The target is the peptidase M23 domain-containing protein from Pseudomonadota, and the sequence shown may cover just one domain of it. Its binding site is built mostly from loops, with a pair of neighboring tryptophans and a number of charged side chains.

Target sequence: MSMAENLPQWKNPLPLRLVPSDDSESFRTLPPDATALPLAPHPGAYGVQRKNHVHEGIDLYCPAGTAVQAVEAGTVVAIIPFTGAQAGSDWWENTDAVLVEGASGVVVYGEIAPVCKTGDALAAGDTVGHVVTVLKKDKGRPMAMLHLELHARGARDAPEWPRPDKKPATLRDPTPFLKQVAE

Starting minibinder, 67 residues: QFDLTNVGSLTRLQKNSLRSRVKKYLKKEVAKLLKIYSKAELKERVEKFFAKHDLYMEEAVDDIFEQ

This is the structural model for those sequences.
Amino acid sequence: MSMAENLPQWKNPLPLRLVPSDDSESFRTLPPDATALPLAPHPGAYGVQRKNHVHEGIDLYCPAGTAVQAVEAGTVVAIIPFTGAQAGSDWWENTDAVLVEGASGVVVYGEIAPVCKTGDALAAGDTVGHVVTVLKKDKGRPMAMLHLELHARGARDAPEWPRPDKKPATLRDPTPFLKQVAE
Amino acid sequence: QFDLTNVGSLTRLQKNSLRSRVKKYLKKEVAKLLKIYSKAELKERVEKFFAKHDLYMEEAVDDIFEQ
Repeated sequence: MSMAENLPQWKNPLPLRLVPSDDSESFRTLPPDATALPLAPHPGAYGVQRKNHVHEGIDLYCPAGTAVQAVEAGTVVAIIPFTGAQAGSDWWENTDAVLVEGASGVVVYGEIAPVCKTGDALAAGDTVGHVVTVLKKDKGRPMAMLHLELHARGARDAPEWPRPDKKPATLRDPTPFLKQVAE
Repeated sequence: QFDLTNVGSLTRLQKNSLRSRVKKYLKKEVAKLLKIYSKAELKERVEKFFAKHDLYMEEAVDDIFEQ
């Protein structure tokens, strides 16, 4: 019992109910106040194989403009270009990621427009930024989401996971923490 | 022409920058080689090259073949 009870307690990062789902089509049927918490084989789940990479975090679908709240208290240790021409991936819209170091390690709040600065101290529930549209073309799936990663303390980047045997050394599974605040 | 020996050590930004430069180079070469080879054959070769070096992205490959 001590391992499960020793996990830092997270707040829900979105103003939406998180509903665990392994169904890639759940976004078509969930009510407007809910979004999926992806579990494998859902393509937004941590560690699932995609065409381009193994998924480094969890994608929480939500409308562009949705406020993103810090899951726990921490310090903004970096803000990095995440997608778009500014980040060397011009097939996506420009987005940033905010890296916040706290009790759990470093949480990456990806695919957002930040409202904080490097060096800021955040409390749990403070606004980190807002979700922005990341996809340039409508492919029948949501075009905006919070991309959330978890890394070991000391991390200052969000490296790719290109193949199963090339997992970044700092990368950790955020799923158990998000399940604490899901239905 | 490209240093592909330490891709796994690159930061996210460095890796994306390298991918973009390789993409631009290959787009020019593919335009020439399409006069000799089929699009399907070249696409497979380009995909394997990117995958071998941990630079694969479907969008980058698609851009190479968008003439």

All structures and effects described here come from computation, with nothing measured in the laboratory.

In the starting model, the binder's first helix meets target Phe82 through Arg12, Ala87 through Leu13 and Asn16, and Glu160 through Lys15 and Arg19. A binder loop and the start of the third helix, from Asp54 to Ala60, lie against target Lys51, Asn52, Trp91, Trp92, Pro162 and Arg163. Each variant is made from, and compared with, the best design so far, called the template.

The first variant, E59Y, ranks lower than the starting design. Binder Glu59, in the third helix, hydrogen-bonds to target Asn52 and rests against Trp91. Tyrosine reaches further, to target Trp92, Leu135 and Lys139, but gives up that bond, and binder Asn16 loses its bond to the target backbone. The wider contact apparently does not repay the polar losses.

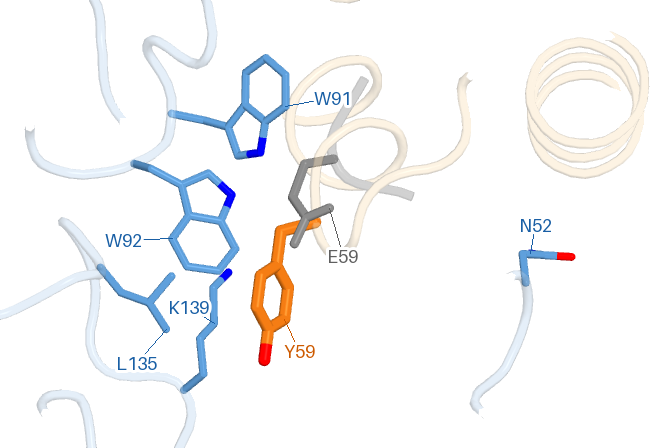
E59Y, with the old side chain in gray, the new one in orange, and target Asn52, Trp91, Trp92, Leu135 and Lys139 in blue. Dashes in these pictures mark polar contacts in a single prediction; some don't hold up in repeat predictions, and the text doesn't count them.

With K15R+E59A, predicted affinity falls. Arginine at binder position 15 preserves the salt bridge to target Glu160, while Ala59 still touches target Trp91 but cannot bond to Asn52. That makes the alanine the likelier cause, although the edits are not tested separately.

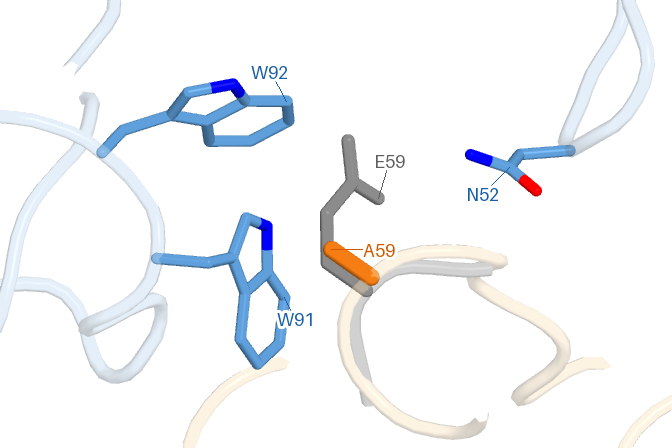
E59A beside target Asn52, Trp91 and Trp92.

K23A+D54G is predicted to be harmful. Binder Lys23, in the first helix, loses its salt bridge to target Asp90. In the binder loop, Asp54 lies against target Pro162 and pairs with Arg163, whereas glycine only grazes the arginine. Each edit removes a charge pair, so either could be responsible.

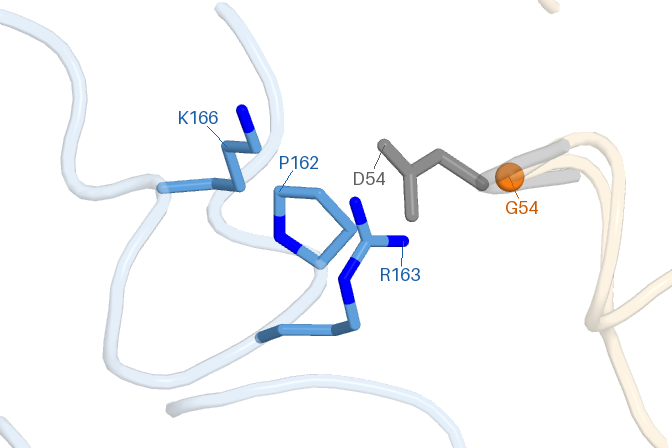
D54G with target Pro162, Arg163 and Lys166.

Under R12L+E58D, the modelled interface deteriorates. Binder Arg12 hydrogen-bonds to the backbone of target Phe82 and Ala158, which a leucine side chain cannot do, though it still leans on Phe82. Shortening binder Glu58 to aspartate keeps the charge but loses the salt bridge to target Lys51. The binder also shifts, and its Asn16 and Glu59 lose hydrogen bonds, so the damage is hard to localize.

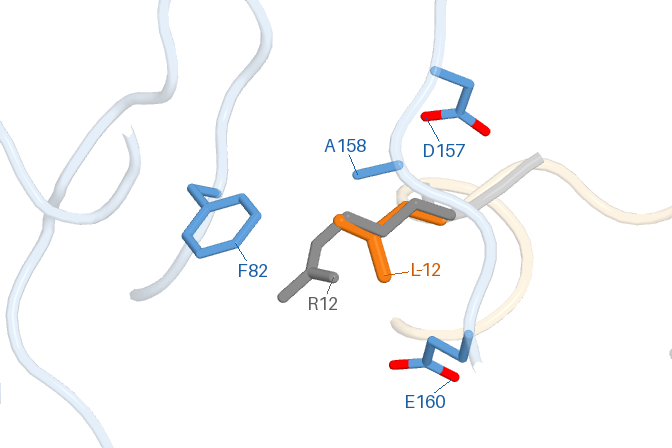
R12L among target Phe82, Asp157, Ala158 and Glu160.

K15Y+N16D ranks far lower. In the template, binder Lys15 pairs with target Glu160, and binder Asn16 bonds to the backbone of target Ala87. The variant cannot be placed reliably, so its contacts are unknown. Chemistry makes both edits suspect: tyrosine removes a positive charge, and aspartate lacks the amide with which asparagine donates hydrogen bonds.

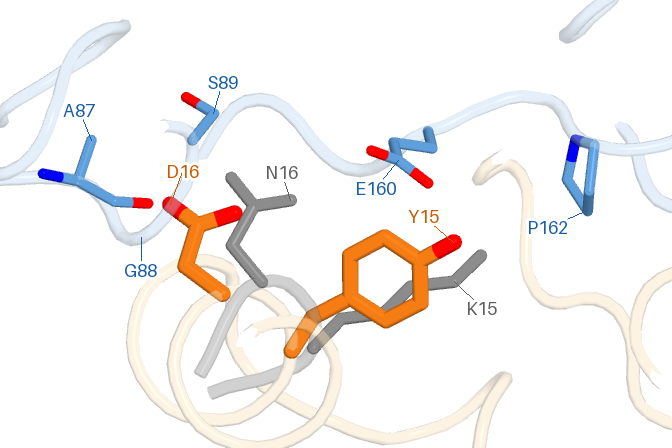
K15Y+N16D laid onto the template's pose, near target Ala87, Gly88, Ser89, Glu160 and Pro162.

Predicted affinity falls steeply with K15W. Again no trustworthy pose emerges, but here a single edit is responsible. Since the variant with arginine keeps the bridge to target Glu160 and both variants with aromatics lose a defined pose, binder position 15 seems to need a flexible, positive side chain.

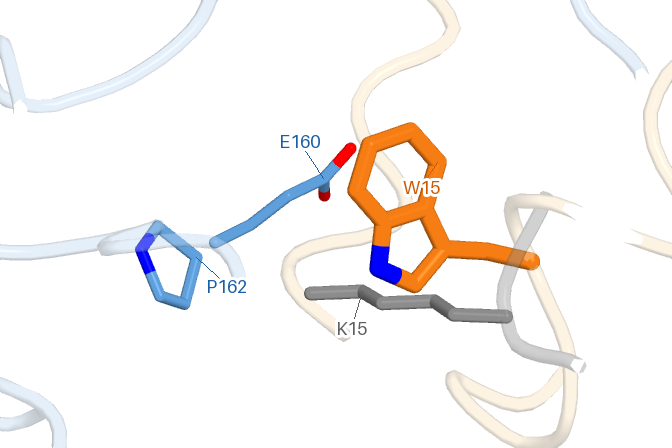
K15W laid onto the template's pose, beside target Glu160 and Pro162.

With S17Y+K23H, the modelled interface improves. Binder Ser17 has no steady partner, whereas tyrosine reaches from the first helix to bond with the backbone of target Gln86 and lie over Ala87 and Gly88, small residues that leave room for a ring. Binder His23 exchanges the lysine's bridge to target Asp90 for contact with Trp91. Elsewhere, binder Asp54 gains a salt bridge to target Lys166, and binder Glu59 meets target Trp92. The credit cannot be divided, and both edits pass into the new template.

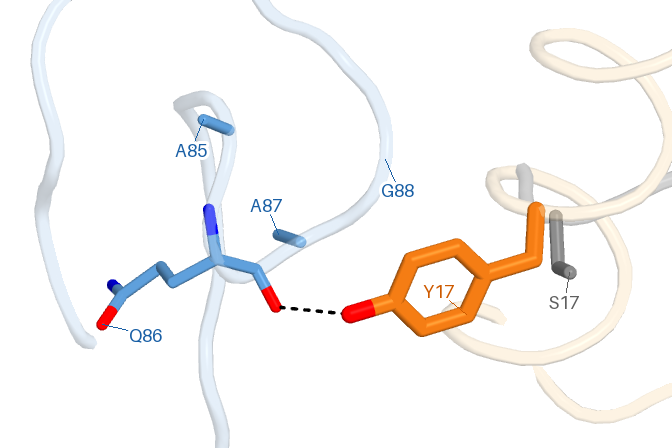
S17Y alongside target Ala85, Gln86, Ala87 and Gly88.

Y56F+M57F is predicted to be very harmful. In the binder loop, Tyr56 touches target Lys51 and Asn52, and Met57 touches target Trp91 and Trp92. The phenylalanines retain only Asn52 and Trp92, respectively. The missing hydroxyl may matter, or a rigid ring may fit the tryptophans less well than flexible methionine.

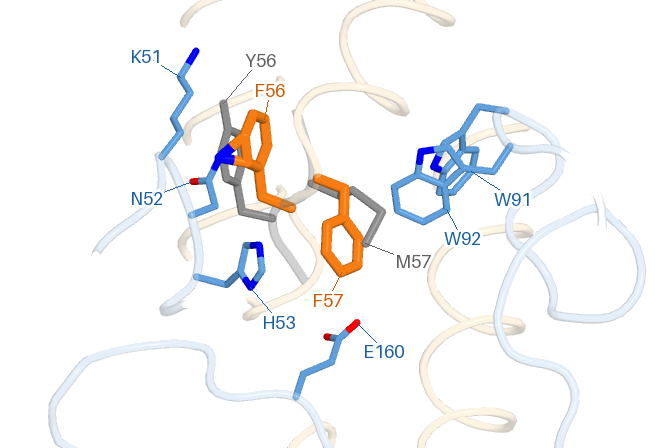
Y56F+M57F with target Lys51, Asn52, His53, Trp91, Trp92 and Glu160.

The single edit Y56V ranks far below the template. Valine leaves target Lys51 and Asn52 for His53, Glu160 and Pro162 as the binder moves. In the first helix, binder Arg12, Leu13 and Lys15 lose their packing against target Ala158, Ala87 and Glu160. Such distant losses suggest that Tyr56 helps set the position of the whole binder.

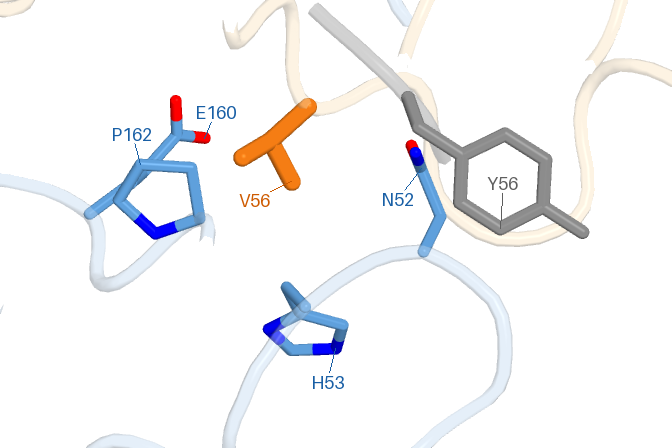
Y56V, with the old binder laid onto the new pose, near target Asn52, His53, Glu160 and Pro162.

Predicted affinity rises sharply with M57D. Methionine simply rests against target Trp91 and Trp92, while aspartate keeps that contact and hydrogen-bonds to them as well. Tryptophan is easily thought of as purely hydrophobic, but its ring NH is a donor, and a well-placed carboxylate probably exploits this. Binder Glu59 now also reaches target Leu135 and pairs with Lys139, and binder Ala51 meets target Asn52, although binder Glu58 no longer packs against target Lys51. M57D joins the template.

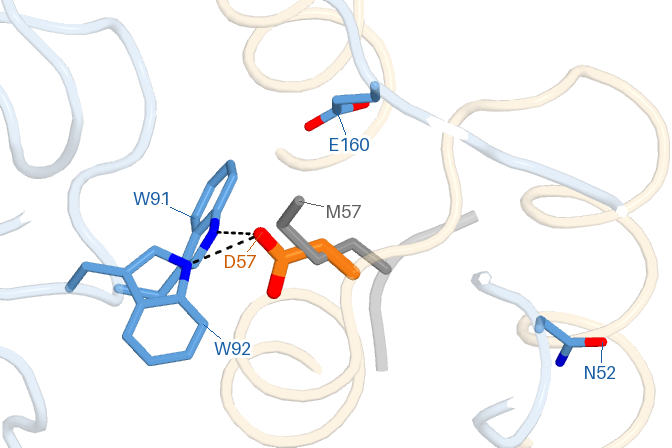
M57D among target Asn52, Trp91, Trp92 and Glu160.

The modelled interface deteriorates badly with G8P+D57S. Binder position 8, in a loop, has no lasting target contact before or after. Ser57 touches only target Trp91, without the aspartate's hydrogen bonds, and binder Lys15, Asp54 and Glu59 lose contacts too. This fits a need for the carboxylate, though proline could also distort the binder's backbone.

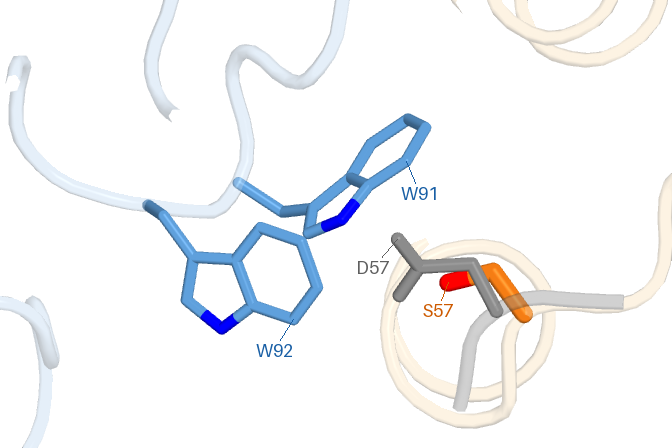
D57S next to target Trp91 and Trp92.

R12A+E59R ranks lower. Binder Ala12 keeps its own backbone's bond to target Asp157 but loses the arginine's hold on Phe82 and Ala158. Binder Arg59 still lies against target Trp91, Trp92 and Leu135, but puts a positive charge beside Lys139, where glutamate forms a salt bridge. Both changes plausibly contribute.

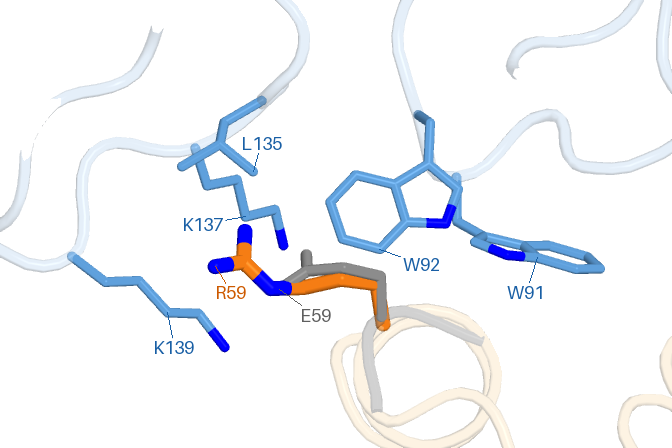
E59R with target Trp91, Trp92, Leu135, Lys137 and Lys139.

For H23I+A51Y, predicted affinity falls a long way. Binder Ile23 touches target Trp91 as histidine does. Tyr51, in the binder's second helix, keeps the alanine's contact with target Asn52 and adds Arg163, while binder Asp63 gains contact with Trp91. These contacts do not explain the result.

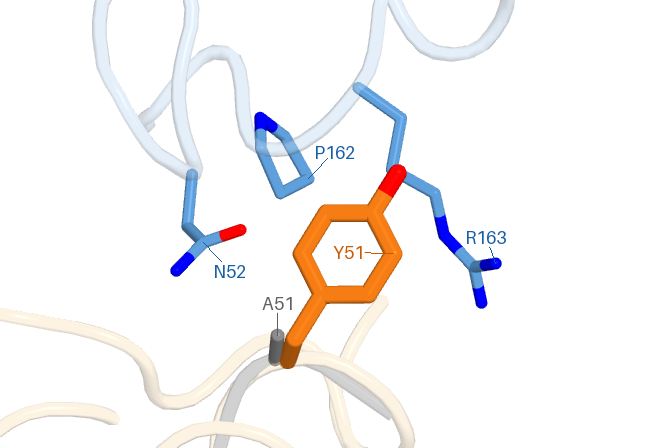
A51Y near target Asn52, Pro162 and Arg163.

R12V+E66T is predicted to be harmful. Binder Val12 sits against target Asp157 and Pro159 without the arginine's hydrogen bonds, and binder Lys15 loses its packing against target Glu160. Near the binder's end, Thr66 replaces a salt bridge to target Lys137 with a hydrogen bond and packing. Every variant lacking Arg12 ranks lower, which points to its value, but each also carries a second edit.

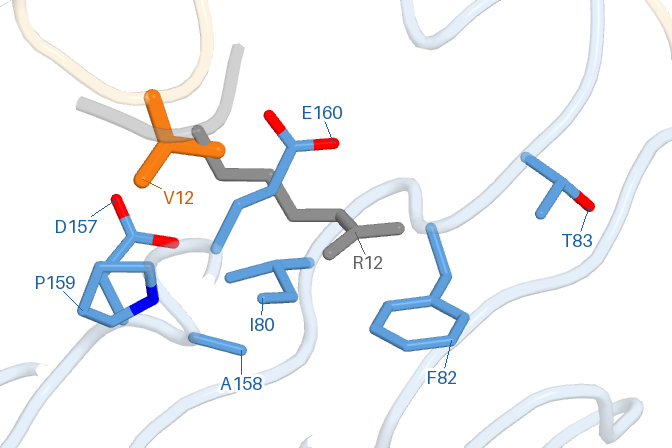
R12V among target Ile80, Phe82, Asp157, Ala158, Pro159 and Glu160.

With E59K, the modelled interface deteriorates. Lysine stays against target Trp91 and Trp92 but loses the contact with Leu135 and the salt bridge to Lys139. This charge reversal comes alone, strengthening the inference that binder position 59 benefits from an acid as well as from packing.

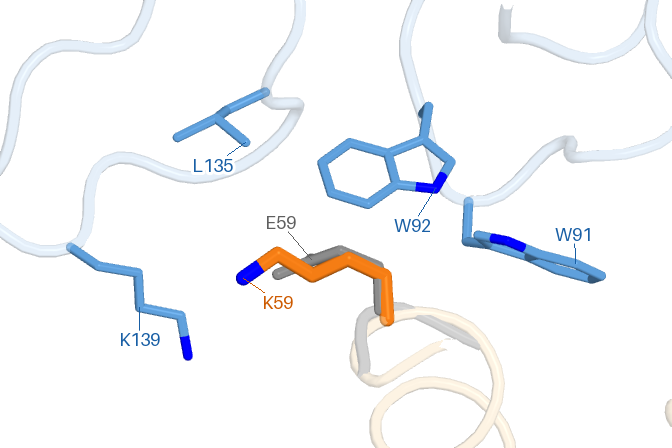
E59K beside target Trp91, Trp92, Leu135 and Lys139.

T11I+D54M ranks much lower. In the template, binder Thr11 only brushes target Asp157, while binder Asp54 lies against target Pro162 and pairs with Arg163 and Lys166. The variant has no dependable pose. Losing the acid is the more obvious explanation, in keeping with K23A+D54G, but an effect of the isoleucine cannot be excluded.

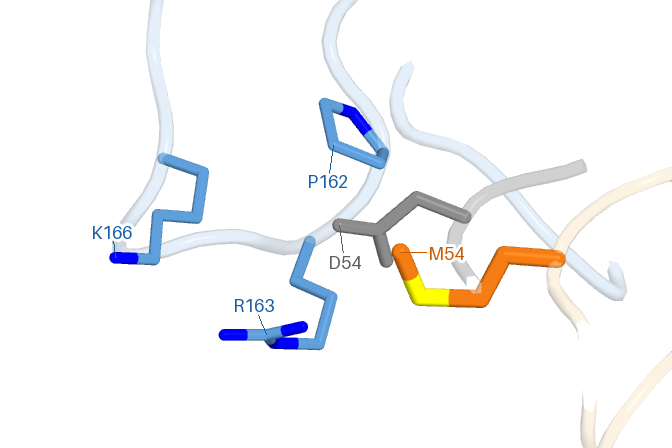
D54M with target Pro162, Arg163 and Lys166.

The best design overall carries S17Y+K23H+M57D. It ranks far higher than the start, and its interface is predicted with confidence.

Final sequence: QFDLTNVGSLTRLQKNYLRSRVHKYLKKEVAKLLKIYSKAELKERVEKFFAKHDLYDEEAVDDIFEQ

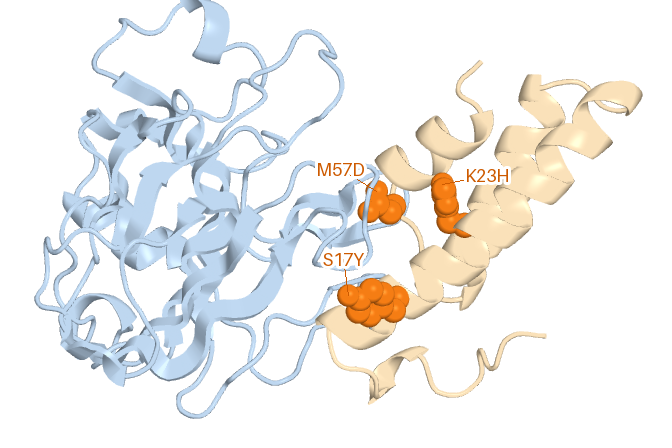
The final complex, with the target in pale blue, the binder in pale orange, and the side chains changed by S17Y+K23H+M57D as orange spheres.

The predictions favor a binder that offers target Trp91 and Trp92 hydrogen bonds as well as packing. Aspartate at binder position 57 has the clearest support, with binder Arg19, His23, Glu59 and Ala60 also gathered around Trp91. Tyrosine is preferred at binder position 56, against target Asn52. Along the first helix, the models favor side chains that bond to the target's backbone: Arg12 to Phe82 and Ala158, Asn16 to Ala87, and Tyr17 to Gln86. Evidence for these comes from paired edits, and the gain with Tyr17 is shared with His23.

Around this center, the predictions favor matched charges: a flexible positive residue at binder position 15 for target Glu160, aspartate at 54 for target Arg163 and Lys166, and glutamate at 59 for target Lys139. They argue against aromatics at 15, valine at 56 and a positive charge at 59, and, less directly, against nonpolar residues at 12 or removing the acids at 54 and 57. Extra bulk deserves caution, since a side chain can touch more of this target and still leave predicted affinity lower.